# Designing a minibinder for a sulfur carrier protein

The surface this binder covers is a patch of mostly hydrophobic strands, bordered by loops and charged side chains. It belongs to the molybdopterin synthase sulfur carrier subunit of a Thermoprotei archaeon.

Target sequence: MKVKVLLASVFREAAGRKELEEEVPEGFKLADLLHELASRFQGAFNKVLTPSGEVNEDVLLFLNGMSLKKADLELKEGDLIMITSEVVGSR

Starting binder, 87 residues: DLIEEVIKKAEKIDKDLADFFKEDYKKHPKDWELLVKMFKESLPGGSPEEIVNYVVNFIISAYKEKSPRMLRALRNFALEWVKDKNQ

A model of the two together, with the target as the first chain:
Amino acid sequence: MKVKVLLASVFREAAGRKELEEEVPEGFKLADLLHELASRFQGAFNKVLTPSGEVNEDVLLFLNGMSLKKADLELKEGDLIMITSEVVGSR
Amino acid sequence: DLIEEVIKKAEKIDKDLADFFKEDYKKHPKDWELLVKMFKESLPGGSPEEIVNYVVNFIISAYKEKSPRMLRALRNFALEWVKDKNQ
Repeated sequence: MKVKVLLASVFREAAGRKELEEEVPEGFKLADLLHELASRFQGAFNKVLTPSGEVNEDVLLFLNGMSLKKADLELKEGDLIMITSEVVGSR
Repeated sequence: DLIEEVIKKAEKIDKDLADFFKEDYKKHPKDWELLVKMFKESLPGGSPEEIVNYVVNFIISAYKEKSPRMLRALRNFALEWVKDKNQ
């Protein structure tokens, strides 16, 4: 199934692009996708989830417009994920 | 007009939610219009109803946050999206 990921702030910089189209297995969870993105791009993606699996306070994570505090949700065909940070690329 | 459909859908959910959006839209109409544009560009096959639903979901999320930080972050997201030269 396919999902779309929109990126801003430090996540866009880490990935080098503002959007991703990801093909994922059936039953794949948002947390699984976030871990894959962290493995692929590193940087800010390594800090989206806390060790307890909650969304970090500095991160704004949305699934189809709904703000999330946890990412243990199953993804569905056509889901739109948005990831940004209130902390704009610090300098 | 997608903004009017957003208002209608928000009113059906909760009048206070709709009033929250109308007040912010009155102050910052271009920010919400940019958000809609971002969704249209990201989902070229997406229906107007899908876009309305995503906007309403953002309104709900911002309303529940009880602080301006989520609205500010969403505005910055949309502005950055439109002006982004990485593509």

All structures and binding outcomes here are computational estimates, and none has been measured. Each step mutates the parent sequence, meaning the best design so far, and is compared with it. Target residues are marked as such; all others belong to the binder.

## The strands and their charged edge

Problem 1. F39 rests on target L80 and M82, and L74 on target F62. What happens with F39→K and L74→F?

Solution. Computed binding drops sharply. No reliable bound arrangement emerges, so contacts cannot explain why, though a charge among hydrophobic side chains is plausibly costly.

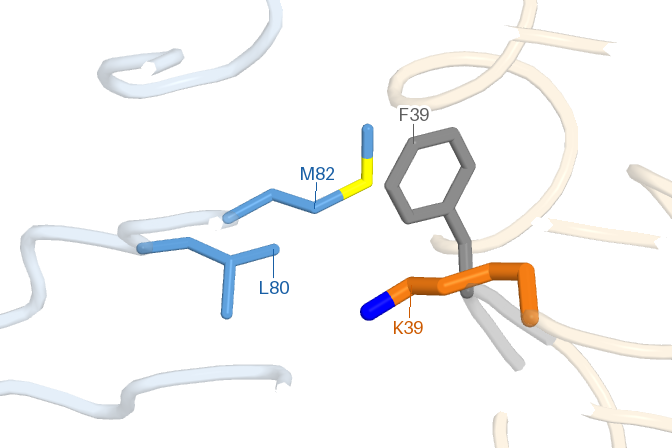
F39→K near target L80 and M82, with the old side chain gray, the new one orange and target residues blue. Each close-up shows one of several predicted models, with close polar atoms joined by dashes; the description keeps to bonds found in a majority of the models.

Problem 2. S42 touches target L6, and its backbone hydrogen-bonds to target K4. Does S42→A matter?

Solution. It is predicted to be harmless but no real help, and the parent sequence stays. Alanine keeps both contacts, neither of which needs a hydroxyl.

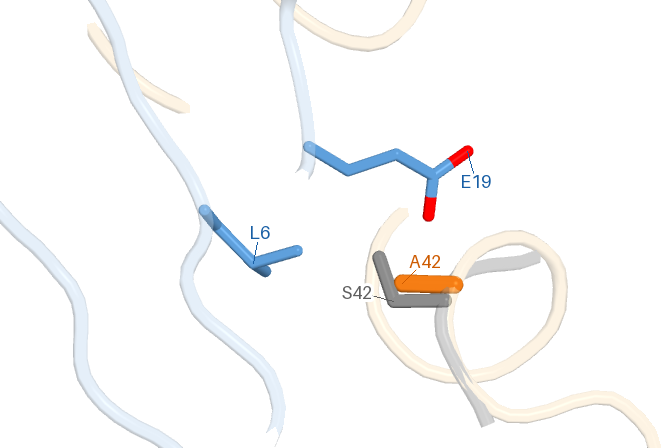
S42→A beside target L6 and E19.

Problem 3. F39 lies against target L80 and M82, and W81 against target L6, K18 and E19. How do F39→L and W81→Y fare?

Solution. The pair ranks better and is carried forward. L39 only grazes target L80, while Y81 hydrogen-bonds to target E19 and, through its backbone, to target K18. Tyrosine's hydroxyl may suit this charged edge, though either mutation could be responsible.

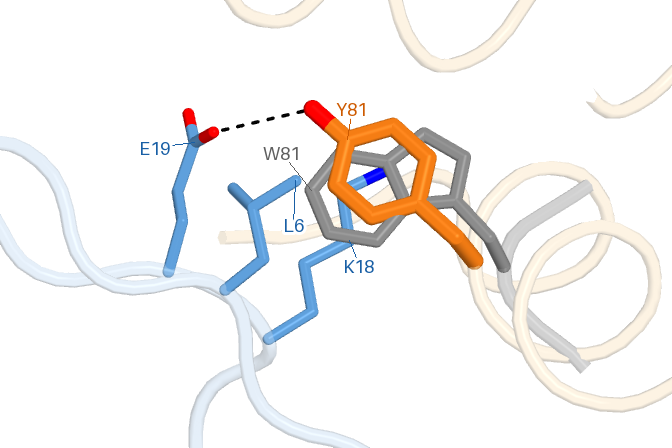
W81→Y among target L6, K18 and E19.

Problem 4. L43 touches target L80, and Y81 meets target L6, K18 and E19. What about L43→W with Y81→Q?

Solution. Computed binding goes down. W43 spreads over target G78, D79 and L80. Q81 bonds to the backbone of target L7 and K18 but leaves target L6 and E19, perhaps a poor exchange.

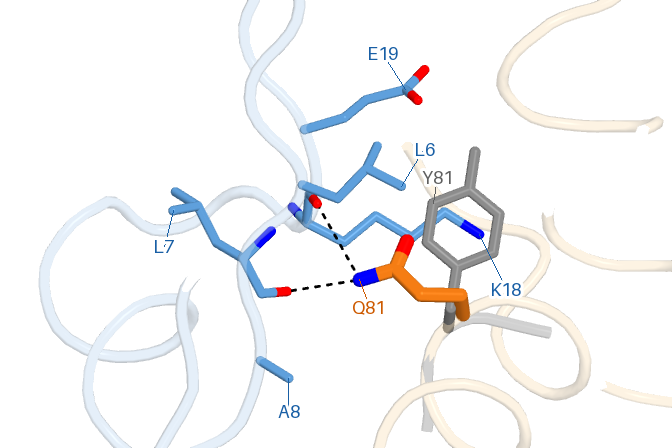
Y81→Q with target L6, L7, A8, K18 and E19.

Problem 5. S42 still contacts target K4 and L6. What does S42→A do alongside L39 and Y81?

Solution. Now it is predicted to be helpful, and it joins the parent sequence. Its own contacts are unchanged and do not explain the gain. Elsewhere, I60 reaches target M66 and R69 reaches target E57 and L60, suggesting that the binder settles differently in this background.

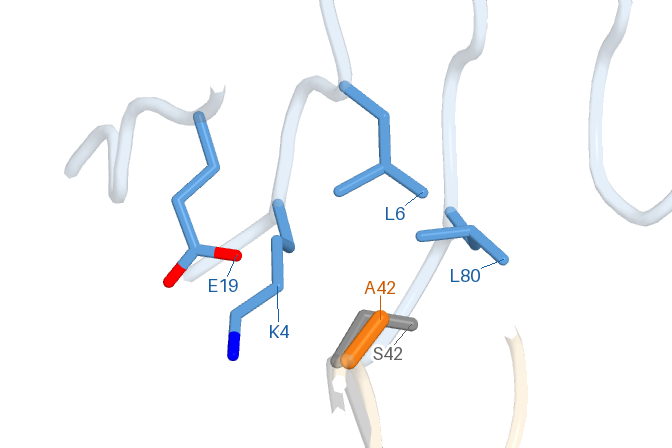
S42→A with target K4, L6, E19 and L80.

Problem 6. Y81 hydrogen-bonds to target E19, and D84 forms a salt bridge with target R12. What follows from Y81→L and D84→N?

Solution. The design ranks far worse. L81 touches target L6, A8 and K18 but loses the bond to target E19, and neutral N84 merely brushes target R12 and K18. The lost polar pairings probably matter.

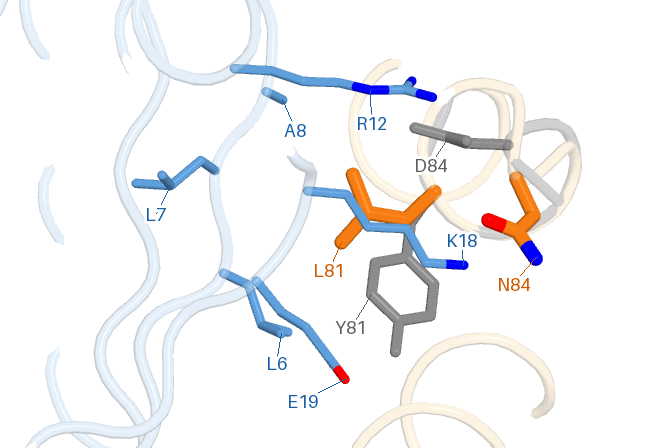
Y81→L and D84→N near target L6, R12, K18 and E19.

## The loops and the hydrophobic center

Problem 7. N57 hydrogen-bonds to the backbone of target N64, while M70 sits on target L60 and F62. How do N57→V and M70→Y rank?

Solution. Far worse. V57 still touches target G65 and M66, but its side chain cannot hydrogen-bond, and Y70 lies against target F62 and S67. The missing bond or the rigid ring could be responsible.

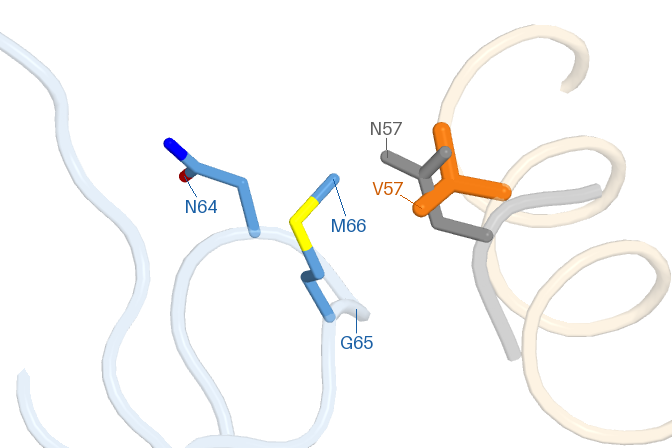
N57→V beside target N64, G65 and M66.

Problem 8. R72 forms a salt bridge with target E86 and reaches target S90 and R91; L74 touches target F62. What do R72→T and L74→R do?

Solution. Together they are predicted to be harmful. Neither new residue keeps a stable target contact, so the likely cost is both a charge pair and a hydrophobic contact.

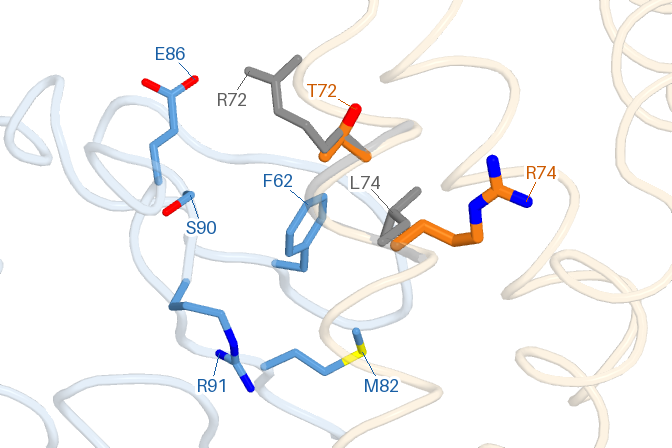
R72→T and L74→R near target F62, M82, E86, S90 and R91.

Problem 9. L43, in a loop, leans on target L80. What does L43→W do alone?

Solution. It lowers computed binding. W43 touches target G78 instead, suggesting that the large ring fits poorly where leucine sits.

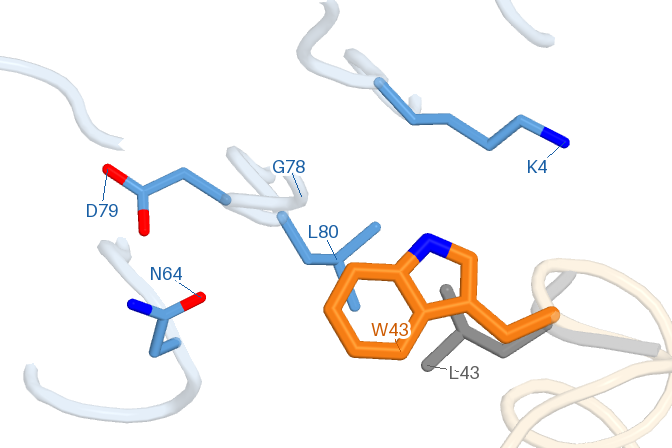
L43→W near target G78, D79 and L80.

Problem 10. Y54 contacts target N64 and L80, and F58 contacts target F62, G65 and M82. What comes of Y54→L and F58→L?

Solution. Computed binding goes up, and both mutations are kept. The leucines retain those partners, and L58 restores a backbone-to-backbone hydrogen bond with target G65. Smaller side chains may let the helix sit more snugly against this loop.

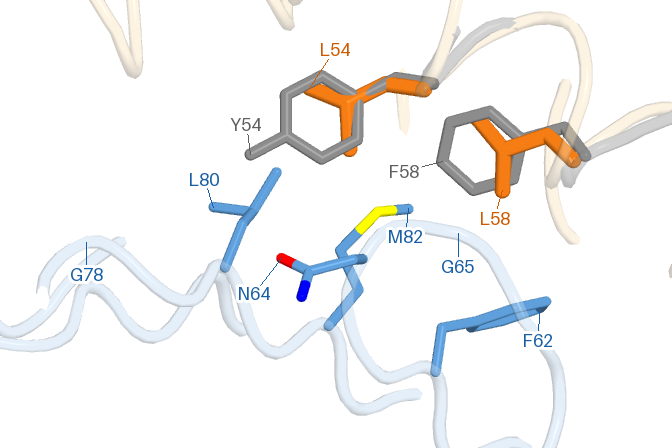
Y54→L and F58→L against target F62, N64, G65, L80 and M82.

Problem 11. M38 lies across target L6 and M82. How does M38→F compare?

Solution. It ranks far worse. F38 keeps target L6 but trades target M82 for target K18, to which Y81 loses its backbone bond. Flexible methionine seems to fit where a rigid ring disturbs its neighbors.

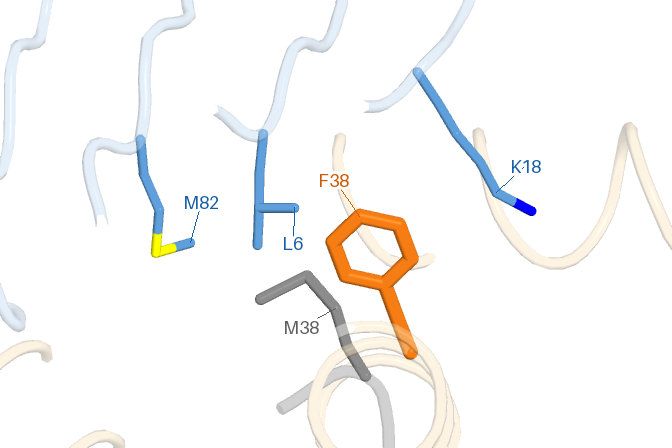
M38→F among target L6, K18 and M82.

## The flanks and neighboring strands

Problem 12. A42 contacts target K4 and L6, and Y81 bonds to target K18 and E19. What do the reversions A42→S and Y81→W bring?

Solution. Computed binding falls. S42 keeps alanine's contacts, while W81 touches target L6, K18 and E19 without tyrosine's hydrogen bonds. This fits a preference for tyrosine, though the two mutations are not separated.

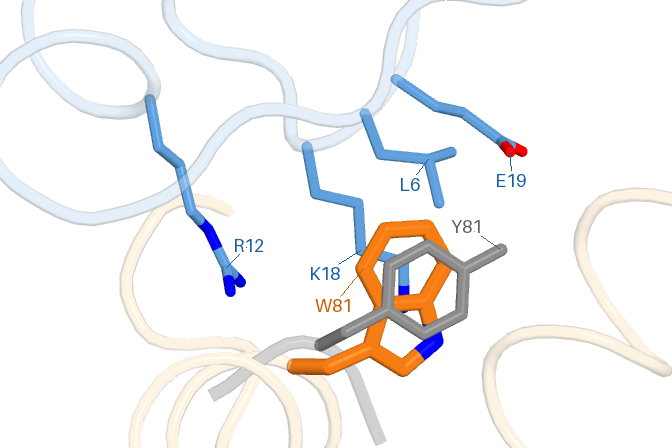
Y81→W with target L6, R12, K18 and E19.

Problem 13. R69 bonds to the backbone of target E57, and both it and A73 touch target E86. What about R69→F with A73→W?

Solution. The pair is predicted to be harmful. W73 adds a contact with target L60, but F69 has no lasting partner. Aromatic rings may be a poor match for this acidic flank.

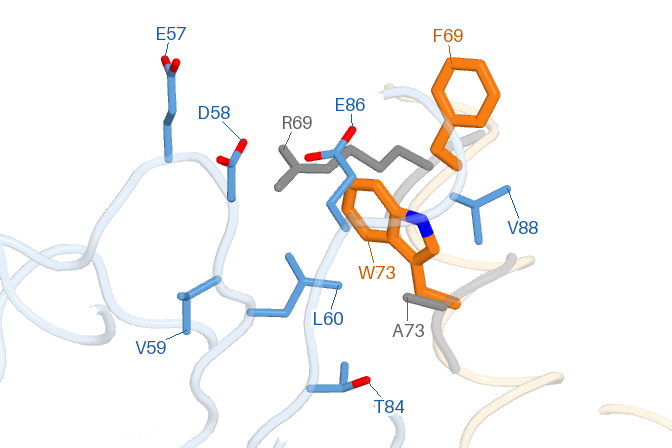
R69→F and A73→W near target E57, D58, L60 and E86.

Problem 14. N57 bonds to the backbone of target N64, and D84 pairs with target R12. How do the conservative N57→T and D84→E fare?

Solution. They rank worse. T57 touches target G65 and M66 without the hydrogen bond, and E84 hardly engages target R12 despite keeping the charge. Side-chain length and geometry appear to count.

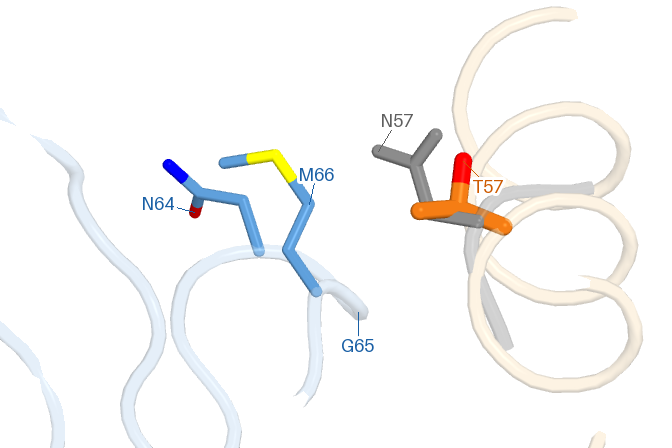
N57→T beside target N64, G65 and M66.

Problem 15. L43 meets target L80, and A73 meets target E86. Which way do L43→F and A73→L move computed binding?

Solution. Down. Both keep their partners and L73 adds target L60, while M70 loses target S67. The contacts give no clear reason, though added bulk is a candidate.

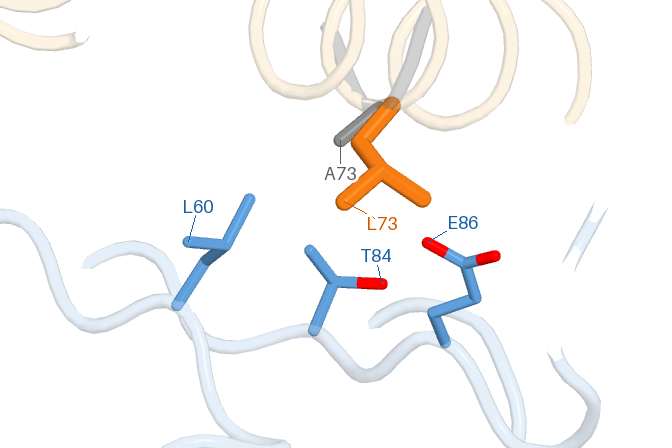
A73→L near target L60, T84 and E86.

Problem 16. A42 sits by target K4 and L6, and A73 by target E86. What happens with A42→K and A73→N?

Solution. Computed binding falls steeply, even though K42 gains a salt bridge with target E19 and N73 bonds to the backbone of target V87. M38 loses target L6 and M82, so the larger residues may disrupt central packing.

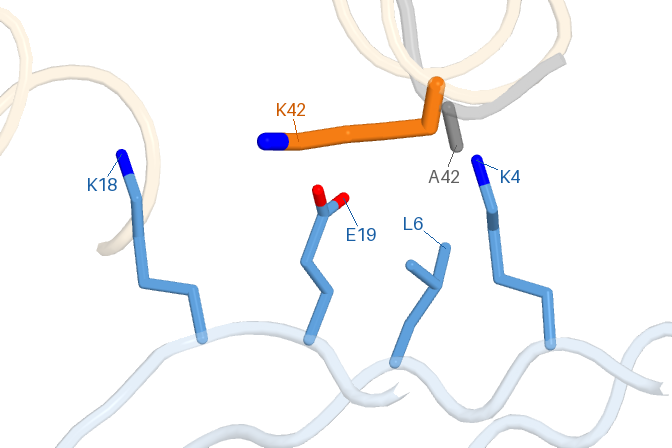
A42→K with target K4, L6, K18 and E19.

Problem 17. M38 covers target L6 and M82, and M70 covers target F62 and S67. What is the effect of M38→S and M70→L?

Solution. They are predicted to be very harmful. L70 touches target L60 and F62, while S38 makes no stable contact. Serine is probably too short and polar for this patch, though L70 may share the blame.

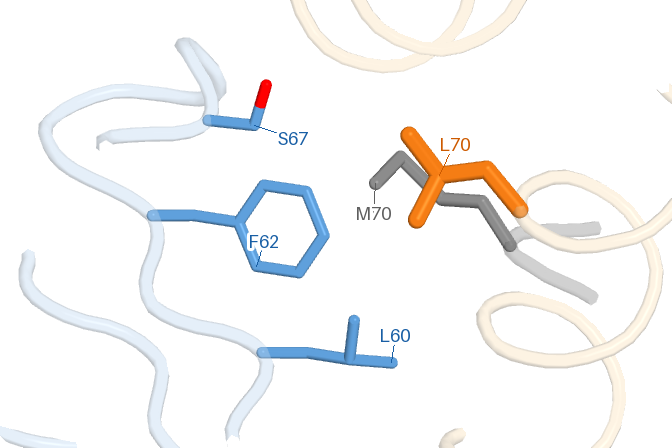
M70→L near target L60, F62 and S67.

## The whole interface

The best design comes from step 10 and ranks far better than the start. It carries F39→L, S42→A, Y54→L, F58→L and W81→Y.

Final sequence: DLIEEVIKKAEKIDKDLADFFKEDYKKHPKDWELLVKMLKEALPGGSPEEIVNLVVNLIISAYKEKSPRMLRALRNFALEYVKDKNQ

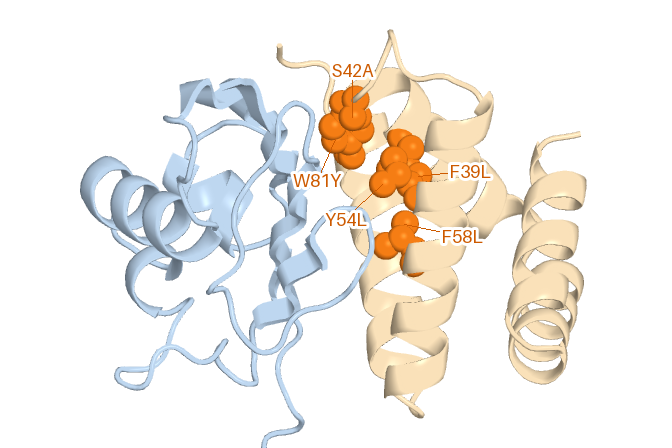
The final complex, with the target pale blue, the binder pale orange and side chains that differ from the start as orange spheres.

Over the target's hydrophobic strands, the predictions favor nonpolar side chains of moderate size: methionine at binder position 38 and leucines at 43, 54, 58 and 74, with L39 and M70 nearby. F77 spans the strands too, but is never varied. Positions 42 and 73 do best as alanine.

Around that center, the predictions favor well-matched polar partners: N57 for the backbone of target N64, R69 and R72 for target E57 and E86, Y81 for target K18 and E19, and D84, alongside the unvaried E80, for target R12. Most of these preferences are inferred from paired mutations.

The predictions argue against aromatic rings at 38 and 43 and, less directly, against charges on the hydrophobic patch, altered side-chain lengths at 57 and 84, and new polar bonds gained at the expense of central packing.